# Editing a minibinder against a DUF1330 protein

The target was a DUF1330 domain-containing protein from Alphaproteobacteria. Its site combined a helical stretch with neighbouring strands and a loop, and the binder was a helical miniprotein of 79 residues.

Target sequence: MIVRYGIYEGSVAAENQAQFDRNMGDEVVPMLARMPGVLEVRLLRGIGVGALAPRYHQMIELSFADDAGLLMAMNSAERRDIGRVQAPSLDLFSGHTPHANFSVTRRLRGANVK

Starting binder: MLSREELVREVEETLEELERLLEEALESGRLSRKEVNAIKVNGGDYLDVVEFYKEHRKGKSQEEMARDYFEFAVDKVRQ

A model of the two together, with the target as the first chain:
């Protein structure tokens, strides 16, 4: 299993937060979910512990069965076209937007999950 | 100064040109299939090109930016 993160390291002004979230939830995430090979998309909001603001405002998590699934998505028309739906949210974002890719090496169900 | 629509179009054109440059580099033997795949995965998104534009756009044409981005991506995959 492969997991890919689109990371939003930075901030969105409070007055723009609702508009940013609507575009991410209604336009960006659905288009990412249409990419061939994608098994699941999770939209994650950074949370602060105590008084500290989170370093990562948002992450978008994509899951794939294997390298072939990842490459299928990375070669897709949906990926090529994503810029037009991402741009309105990117205009509202101040910060760095890197990607990171991971191989899942171990999965365990929590001891108390039925 | 670029409008949002102009920036989106320019970045999309850069990504299209990146695909052509990668195919040429594969055919000529400059890059392996593994290197081409790594560049697509790690540098083939709209966000990747926008990030590069923020740091490197200074009086360059779109064609110059696309070539510069391709060379940056090649250097990065070979680190």
């Amino acid at each position: 299993m492969i997991v890919r993160y689109g990371i939003y390291e930075g901030s969105v002004a409070a007055e723009n937060q609702a508009q940013f979230d609507r575009n991410m939830g209604d336009e960006v995430v659905p288009m990412l979910a249409r990419m061939p090979g994608v098994l699941e998309v999770r939209l994650l909001r950074g949370i602060g512990v105590g008084a500290l603001a989170p370093r990562y405002h948002q992450m978008i998590e994509l899951s794939f069965a294997d390298d072939a699934g990842l490459l299928m998505a990375m070669n897709s028309a949906e990926r090529r076209d994503i810029g037009r739906v991402q741009a309105p949210s990117l205009d509202l974002f101040s910060g760095h937007t890197p990607h990171a890719n991971f191989s899942v090496t171990r999965r365990l169900r929590g001891a108390n999950v039925k | 100064m670029l409008s949002r629509e102009e920036l989106v179009r320019e970045v999309e054109e850069t990504l299209e040109e990146l695909e052509r440059l990668l195919e040429e580099a594969l055919e000529s033997g400059r890059l392996s299939r593994k290197e081409v795949n790594a560049i697509k995965v790690n540098g083939g998104d709209y966000l990747d090109v926008v990030e590069f534009y923020k740091e490197h756009r200074k009086g360059k044409s779109q064609e110059e930016m696309a070539r510069d981005y391709f060379e940056f991506a090649v250097d990065k995959v070979r680190q």

The target's helices offered nonpolar surface at L70, L71, A87, P88 and L90, interspersed with charged R79, R84 and D91. Its loop contributed G95, H96 and T97, and its strands R4, H99 and N101. Both chains had an arginine at position 4, so take care to keep them apart.

Every structure and effect described here came from a computational prediction, not a measurement. Each candidate was made from the best design so far, the baseline, and compared with it.

## 1. R4Y

The first candidate put tyrosine in place of binder R4, which lay in helix 1 against target A87, P88 and D91 and formed a salt bridge with D91. If R4Y was made, the binder was predicted to bind far worse. The model could no longer place it reliably on the target. Tyrosine offers packing surface but no positive charge, so loss of the bridge was a plausible cause.

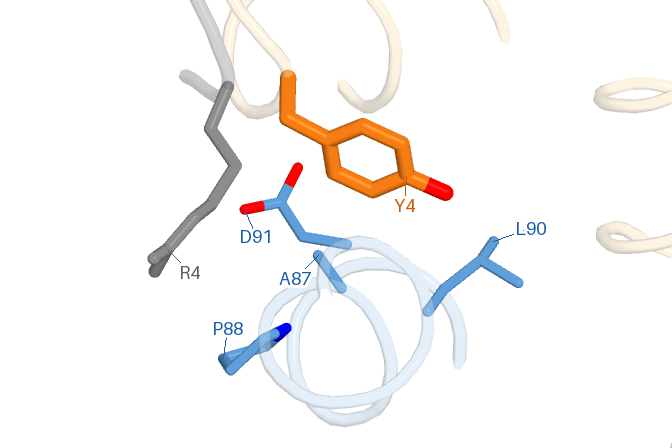
R4Y beside target A87, P88, L90 and D91, with the old side chain gray, the new one orange and target residues blue. Only one of the repeated predictions is pictured each time, with dashes for its possible hydrogen bonds; the text follows the consensus of the predictions, so the two can differ.

## 2. E51I

Binder E51, in helix 3, hydrogen-bonded to target H96 and T97 and rested against H96. From what the model said, E51I likely diminished binding greatly. No dependable docking emerged, perhaps because an isoleucine side chain cannot hydrogen-bond to that polar loop.

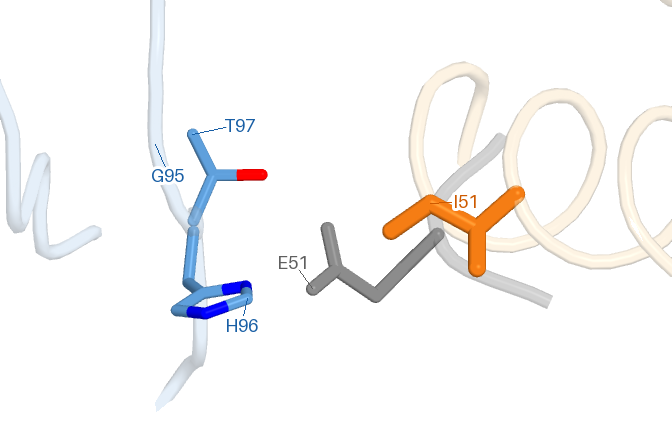
E51I beside target G95, H96 and T97.

## 3. R4E

This edit reversed the charge of binder R4, the partner of target D91. With R4E swapped in, the design ended up a much weaker predicted binder, its position on the target uncertain. Glutamate would be expected to repel D91. Taken with the tyrosine result, this suggested that the positive charge mattered.

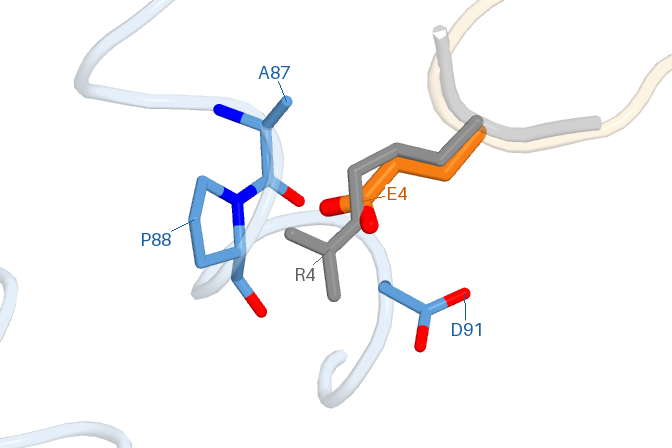
R4E beside target A87, P88 and D91.

## 4. N42R/L47F

Binder N42, in helix 2, hydrogen-bonded to target N101, while binder L47, in helix 3, sat against target Q86, L90, T97 and H99. In the N42R/L47F variant, the modelled association was far weaker than in the baseline, and no trustworthy complex formed. Both side chains grew, so crowding was possible, but neither edit could be blamed alone.

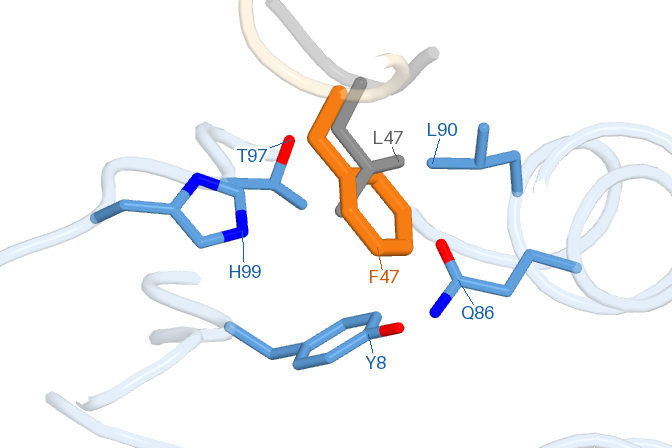
L47F among target Y8, Q86, L90, T97 and H99.

## 5. L47N

Here binder L47, lying between target Q86, L90, T97 and H99, became a similarly sized but polar asparagine. The likely effect of L47N was stronger predicted binding, and it entered the baseline.

N47 hydrogen-bonded to target Q86 and to both the side chain and backbone of T97. An amide probably suited this partly polar spot better than leucine did. The gain came even though binder D48 and E51 lost hydrogen bonds to target H99 and T97, respectively, and binder V50 left target L90.

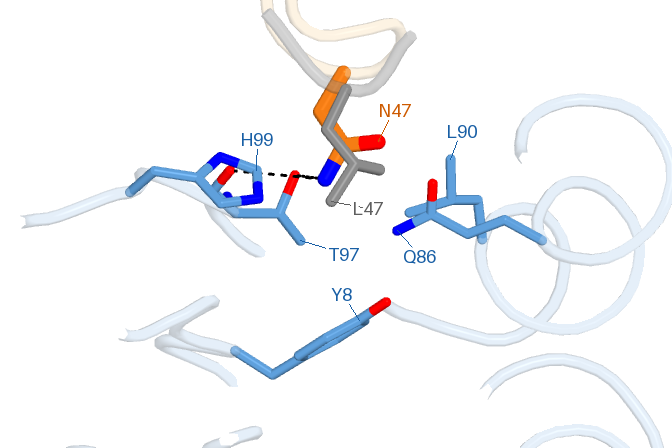
L47N among target Y8, Q86, L90, T97 and H99.

## 6. K40M/D45S

Binder K40, in helix 2, hydrogen-bonded to target N75 and, through its own backbone, to R79. Binder D45, in the following loop, formed salt bridges with target R4 and R79 and a hydrogen bond with H99. Relative to the baseline, K40M/D45S was predicted to benefit binding, and both edits were kept.

M40 retained only the backbone bond, and S45 hydrogen-bonded to target R79. Elsewhere, binder E19 paired with target R80, and binder V41 and Y46 met target M74 and A87, respectively, although binder N47 lost its bond to Q86. A better overall fit may have outweighed the lost bridges, but the edits' shares could not be separated.

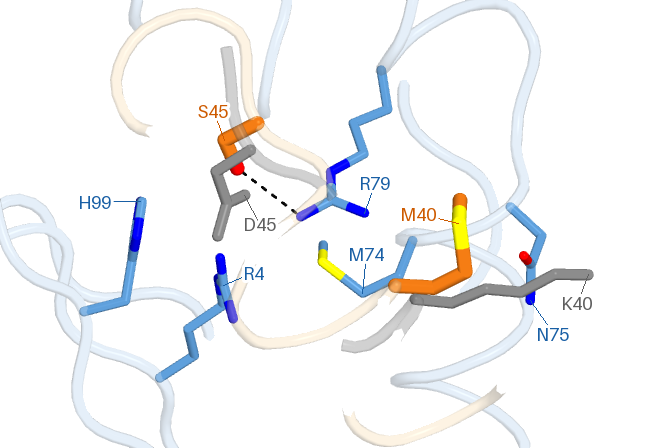
K40M/D45S beside target R4, M74, N75, R79 and H99.

## 7. E51D

This candidate shortened binder E51, which leaned on target H96 and hydrogen-bonded to it and to the T97 backbone. If E51D was made, the binder was expected to bind worse, so glutamate stayed. D51 kept only the hydrogen bond to H96. With the charge unchanged, reach seemed to be the issue.

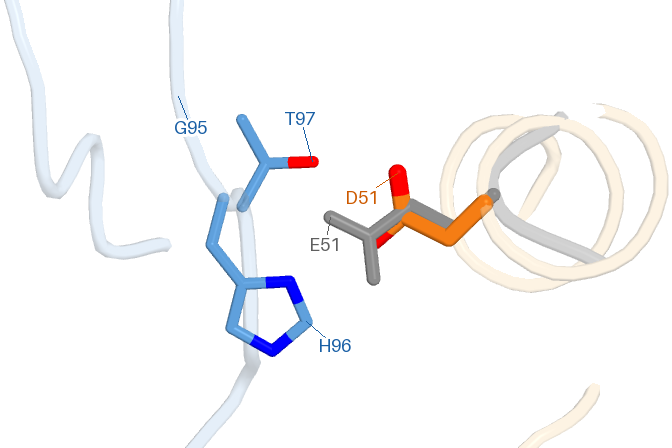
E51D beside target G95, H96 and T97.

## 8. M40E

Binder M40 engaged target R79 through its backbone alone. According to the model, M40E likely diminished binding sharply. E40 kept that bond but gained no salt bridge, while binder N47 lost its packing against target L90 and binder D48 lacked the bond to H99 seen in this baseline. The effect may have been indirect, through the seating of helix 3.

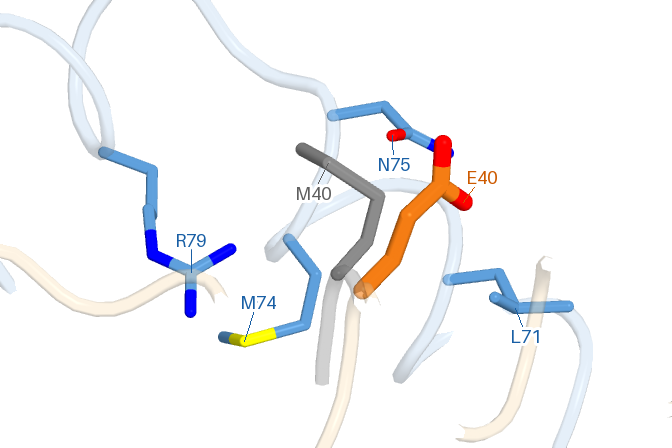
M40E beside target L71, M74, N75 and R79.

## 9. E12Y

Binder E12, in helix 1, lay along target R84 and formed a salt bridge with it. Swapping in E12Y left a far weaker binder in the prediction. Y12 lay against target R80, G83 and R84 and hydrogen-bonded to their backbone, but binder V8, Y46 and N47 lost packing against target R84, A87 and L90, respectively. The ring's new contacts apparently could not repay the lost charge pair and disturbed packing.

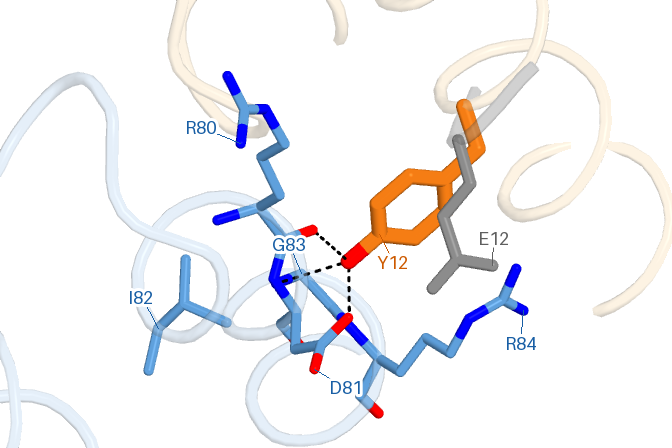
E12Y beside target R80, D81, I82, G83 and R84.

## 10. Y46H

Binder Y46, at the start of helix 3, spanned target G83, A87 and L90. In the Y46H variant, computed binding was weaker than in the baseline. H46 reached only G83, and binder S45 lost its hydrogen bond to target R79. The smaller, more polar ring probably covered too little of this nonpolar patch.

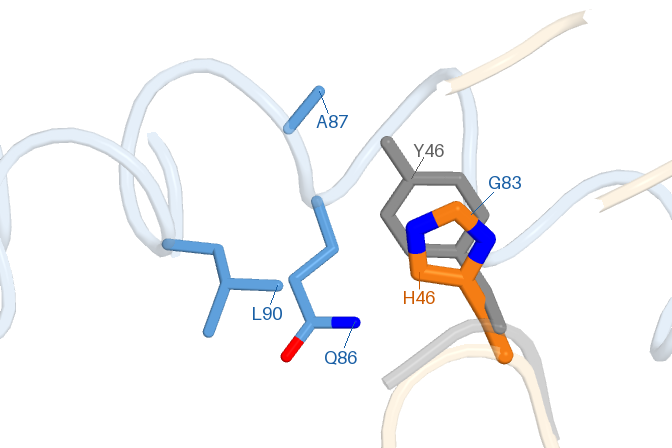
Y46H beside target G83, Q86, A87 and L90.

## 11. M40Q

Glutamine replaced binder M40, whose backbone bonded to target R79. The likely effect of M40Q was much weaker modelled binding. The backbone bond survived, but binder Y46 slipped off target A87, and binder N47 lost target L90 and the T97 backbone. Since neutral glutamine also fared badly, charge alone could not explain M40E; a branched polar tip may have been the shared liability.

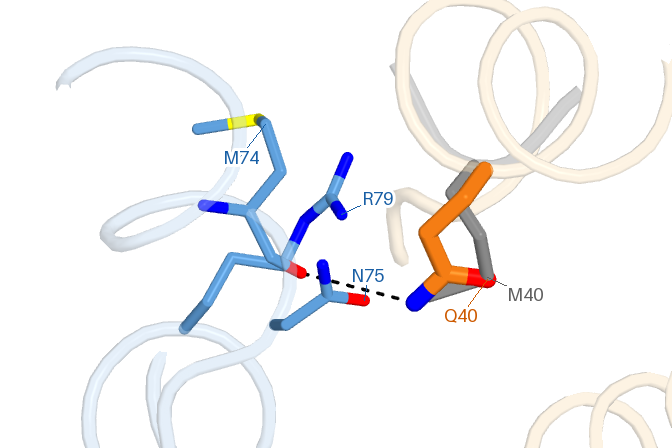
M40Q beside target M74, N75 and R79.

## 12. G44K

Binder G44, at the end of helix 2, only grazed target R79. Against the baseline, G44K was predicted to be highly detrimental to binding. The K44 backbone hydrogen-bonded to R79, but binder S45 lost its own bond there and binder Y46 lost target A87. A long, positive side chain probably sat poorly beside the arginine, and the turn may have needed glycine's flexibility.

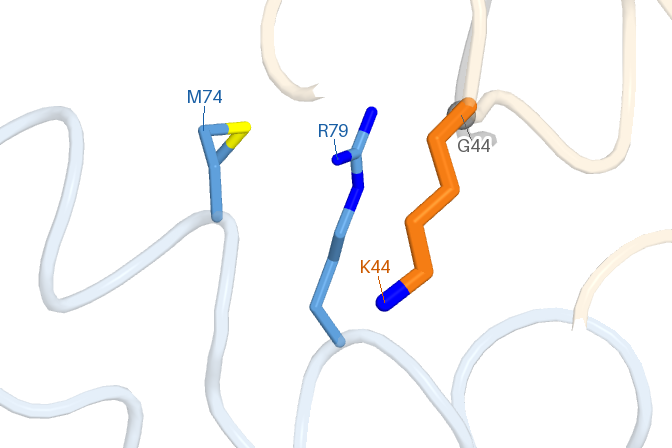
G44K beside target M74 and R79.

## 13. M40K/N47L

This candidate restored two starting residues. Binder M40 had its backbone bond to target R79, while binder N47 touched target Q86, L90 and T97 and hydrogen-bonded to T97. If M40K/N47L was made, the binder was predicted to bind worse.

K40 regained target N75 and L47 its original packing, but binder V41, S45 and Y46 lost their contacts with target M74, R79 and A87, respectively. That supported keeping M40 and N47, without showing which mattered more.

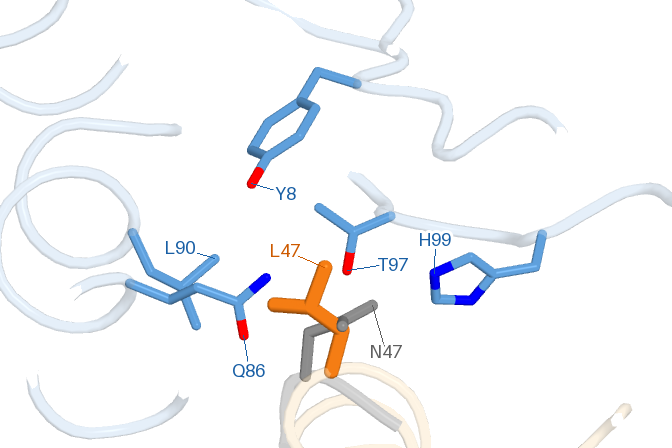
N47L among target Y8, Q86, L90, T97 and H99.

## 14. V50I

In this baseline, binder V50 in helix 3 rested against target L90. From the model's account, V50I likely reduced binding by a wide margin. I50 made no lasting target contact, and binder N47 and Y46 lost packing against target L90 and A87, respectively. Even one extra carbon may have been enough to unseat the helix.

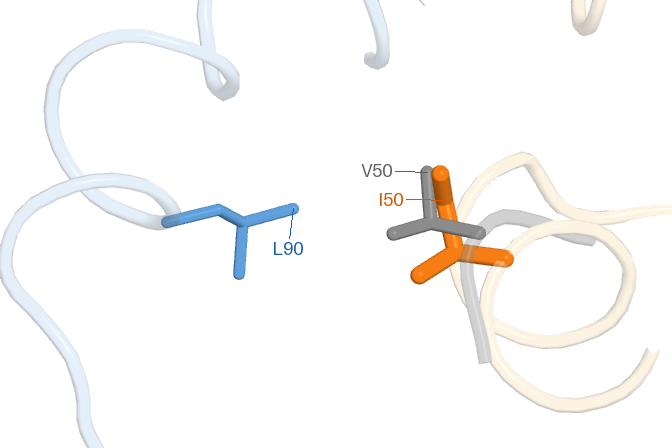
V50I beside target L90.

## 15. L7R

Binder L7, in helix 1, had no persistent contact with the target. With L7R swapped in, the design ended up a stronger predicted binder and became the baseline. R7 formed a salt bridge with target D91, and no other contacts changed. Sitting one turn from binder R4, it probably reinforced the same electrostatic anchor.

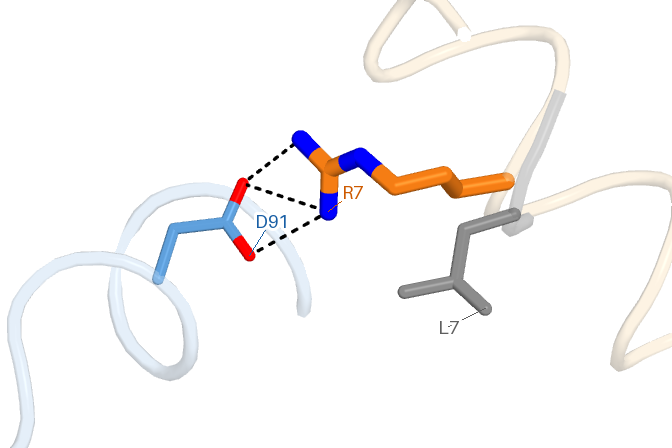
L7R beside target D91.

## 16. R9F/E12Y

Both edits fell in binder helix 1, where R9 had no regular target partner and E12 paired with target R84. In the R9F/E12Y variant, predicted binding was far weaker than in the baseline. F9 stayed out of the interface, Y12 again lay over target R80, G83 and R84, and binder Y46 lost target A87. E12Y had done similar harm alone, making it the likelier culprit.

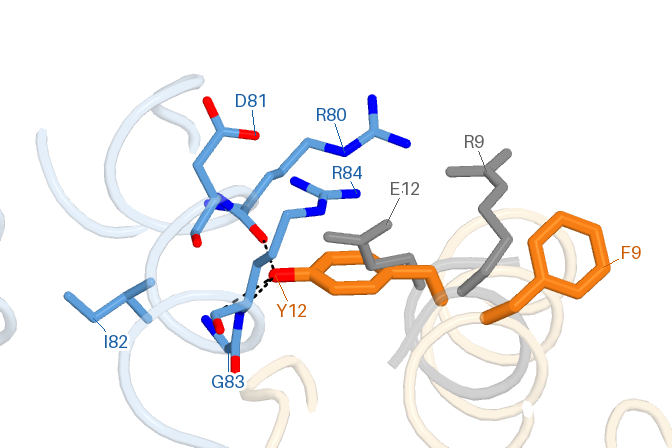
R9F/E12Y with target R80, D81, I82, G83 and R84.

## 17. L22S/A73V

Neither binder L22, in helix 1, nor binder A73, in helix 4, consistently touched the target. Relative to the baseline, L22S/A73V was computed to be beneficial for binding, and both edits were carried forward.

The new residues also stayed clear of the target, but the interface shifted. Binder V8 met target G83, binder E19 paired with target R79, and binder N47 hydrogen-bonded to target Y8. Binder M40 lost its backbone bond, and E12 and V41 lost some packing. The binder's helices may have settled differently, though the contacts did not establish why or which edit helped.

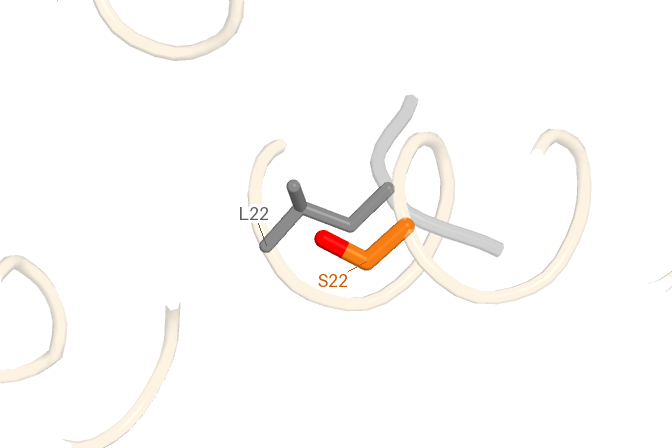
L22S, with no target residue near enough to be drawn.

## 18. Y46Q

Glutamine replaced the ring of binder Y46, which covered target G83, A87 and L90. The likely effect of Y46Q was far weaker computed binding, so tyrosine stayed. Q46 still touched G83 and hydrogen-bonded to the backbone of target R79 and R80, but abandoned A87 and L90. As with histidine, the loss of nonpolar coverage was the probable cost.

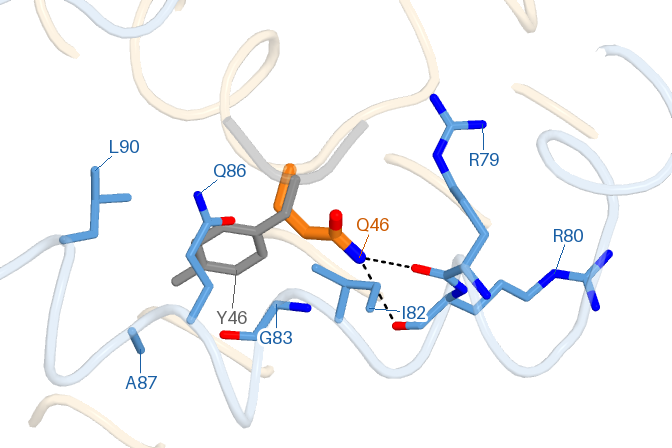
Y46Q beside target R79, R80, I82, G83, Q86, A87 and L90.

## What the target wanted from a binder

The best design was candidate 17, carrying L7R/L22S/K40M/D45S/L47N/A73V. It was predicted to bind far better than the start, with a confidently modelled interface.

Final binder: MLSREERVREVEETLEELERLSEEALESGRLSRKEVNAIMVNGGSYNDVVEFYKEHRKGKSQEEMARDYFEFVVDKVRQ

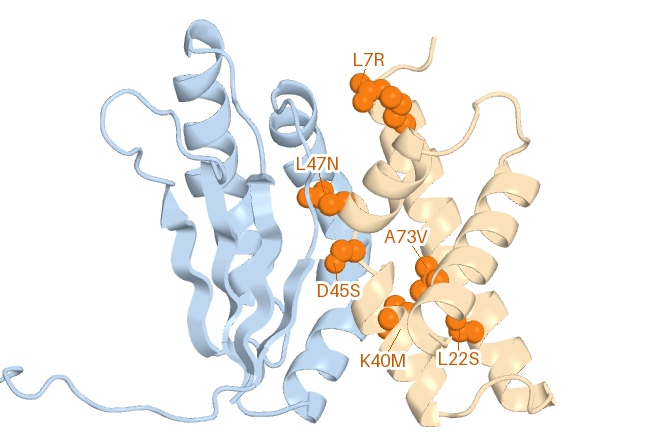
The whole final complex, with the target pale blue, the binder pale orange and side chains that differ from the start as orange spheres.

Along binder helix 1, the predictions favored complementary charges: arginines at 4 and 7 for target D91, and glutamate at 12 for target R84. Binder E19 also paired with target R79 and R80, though it was never edited.

In binder helix 3, they favored tyrosine at 46 across target G83, A87 and L90, and a compact valine at 50 against L90. Position 47 did best with a small amide near target Y8 and T97, and position 51 with a glutamate long enough to reach both H96 and T97 of the target.

Around target R79, the predictions favored binder glycine at 44 and methionine at 40, accompanied by serine at 45. That serine was never tested alone, nor were binder S22 and V73, which helped as a pair from outside the interface.

The changes to avoid, on these predictions, were removing the charges at binder 4 and 12, shortening 51 or making it nonpolar, shrinking the ring at 46 or removing it, adding bulk at 44 or 50, and putting glutamate or glutamine at 40. New hydrogen bonds alone were a poor guide, since several candidates gained them while losing packing against target A87 or L90 and were predicted to bind worse.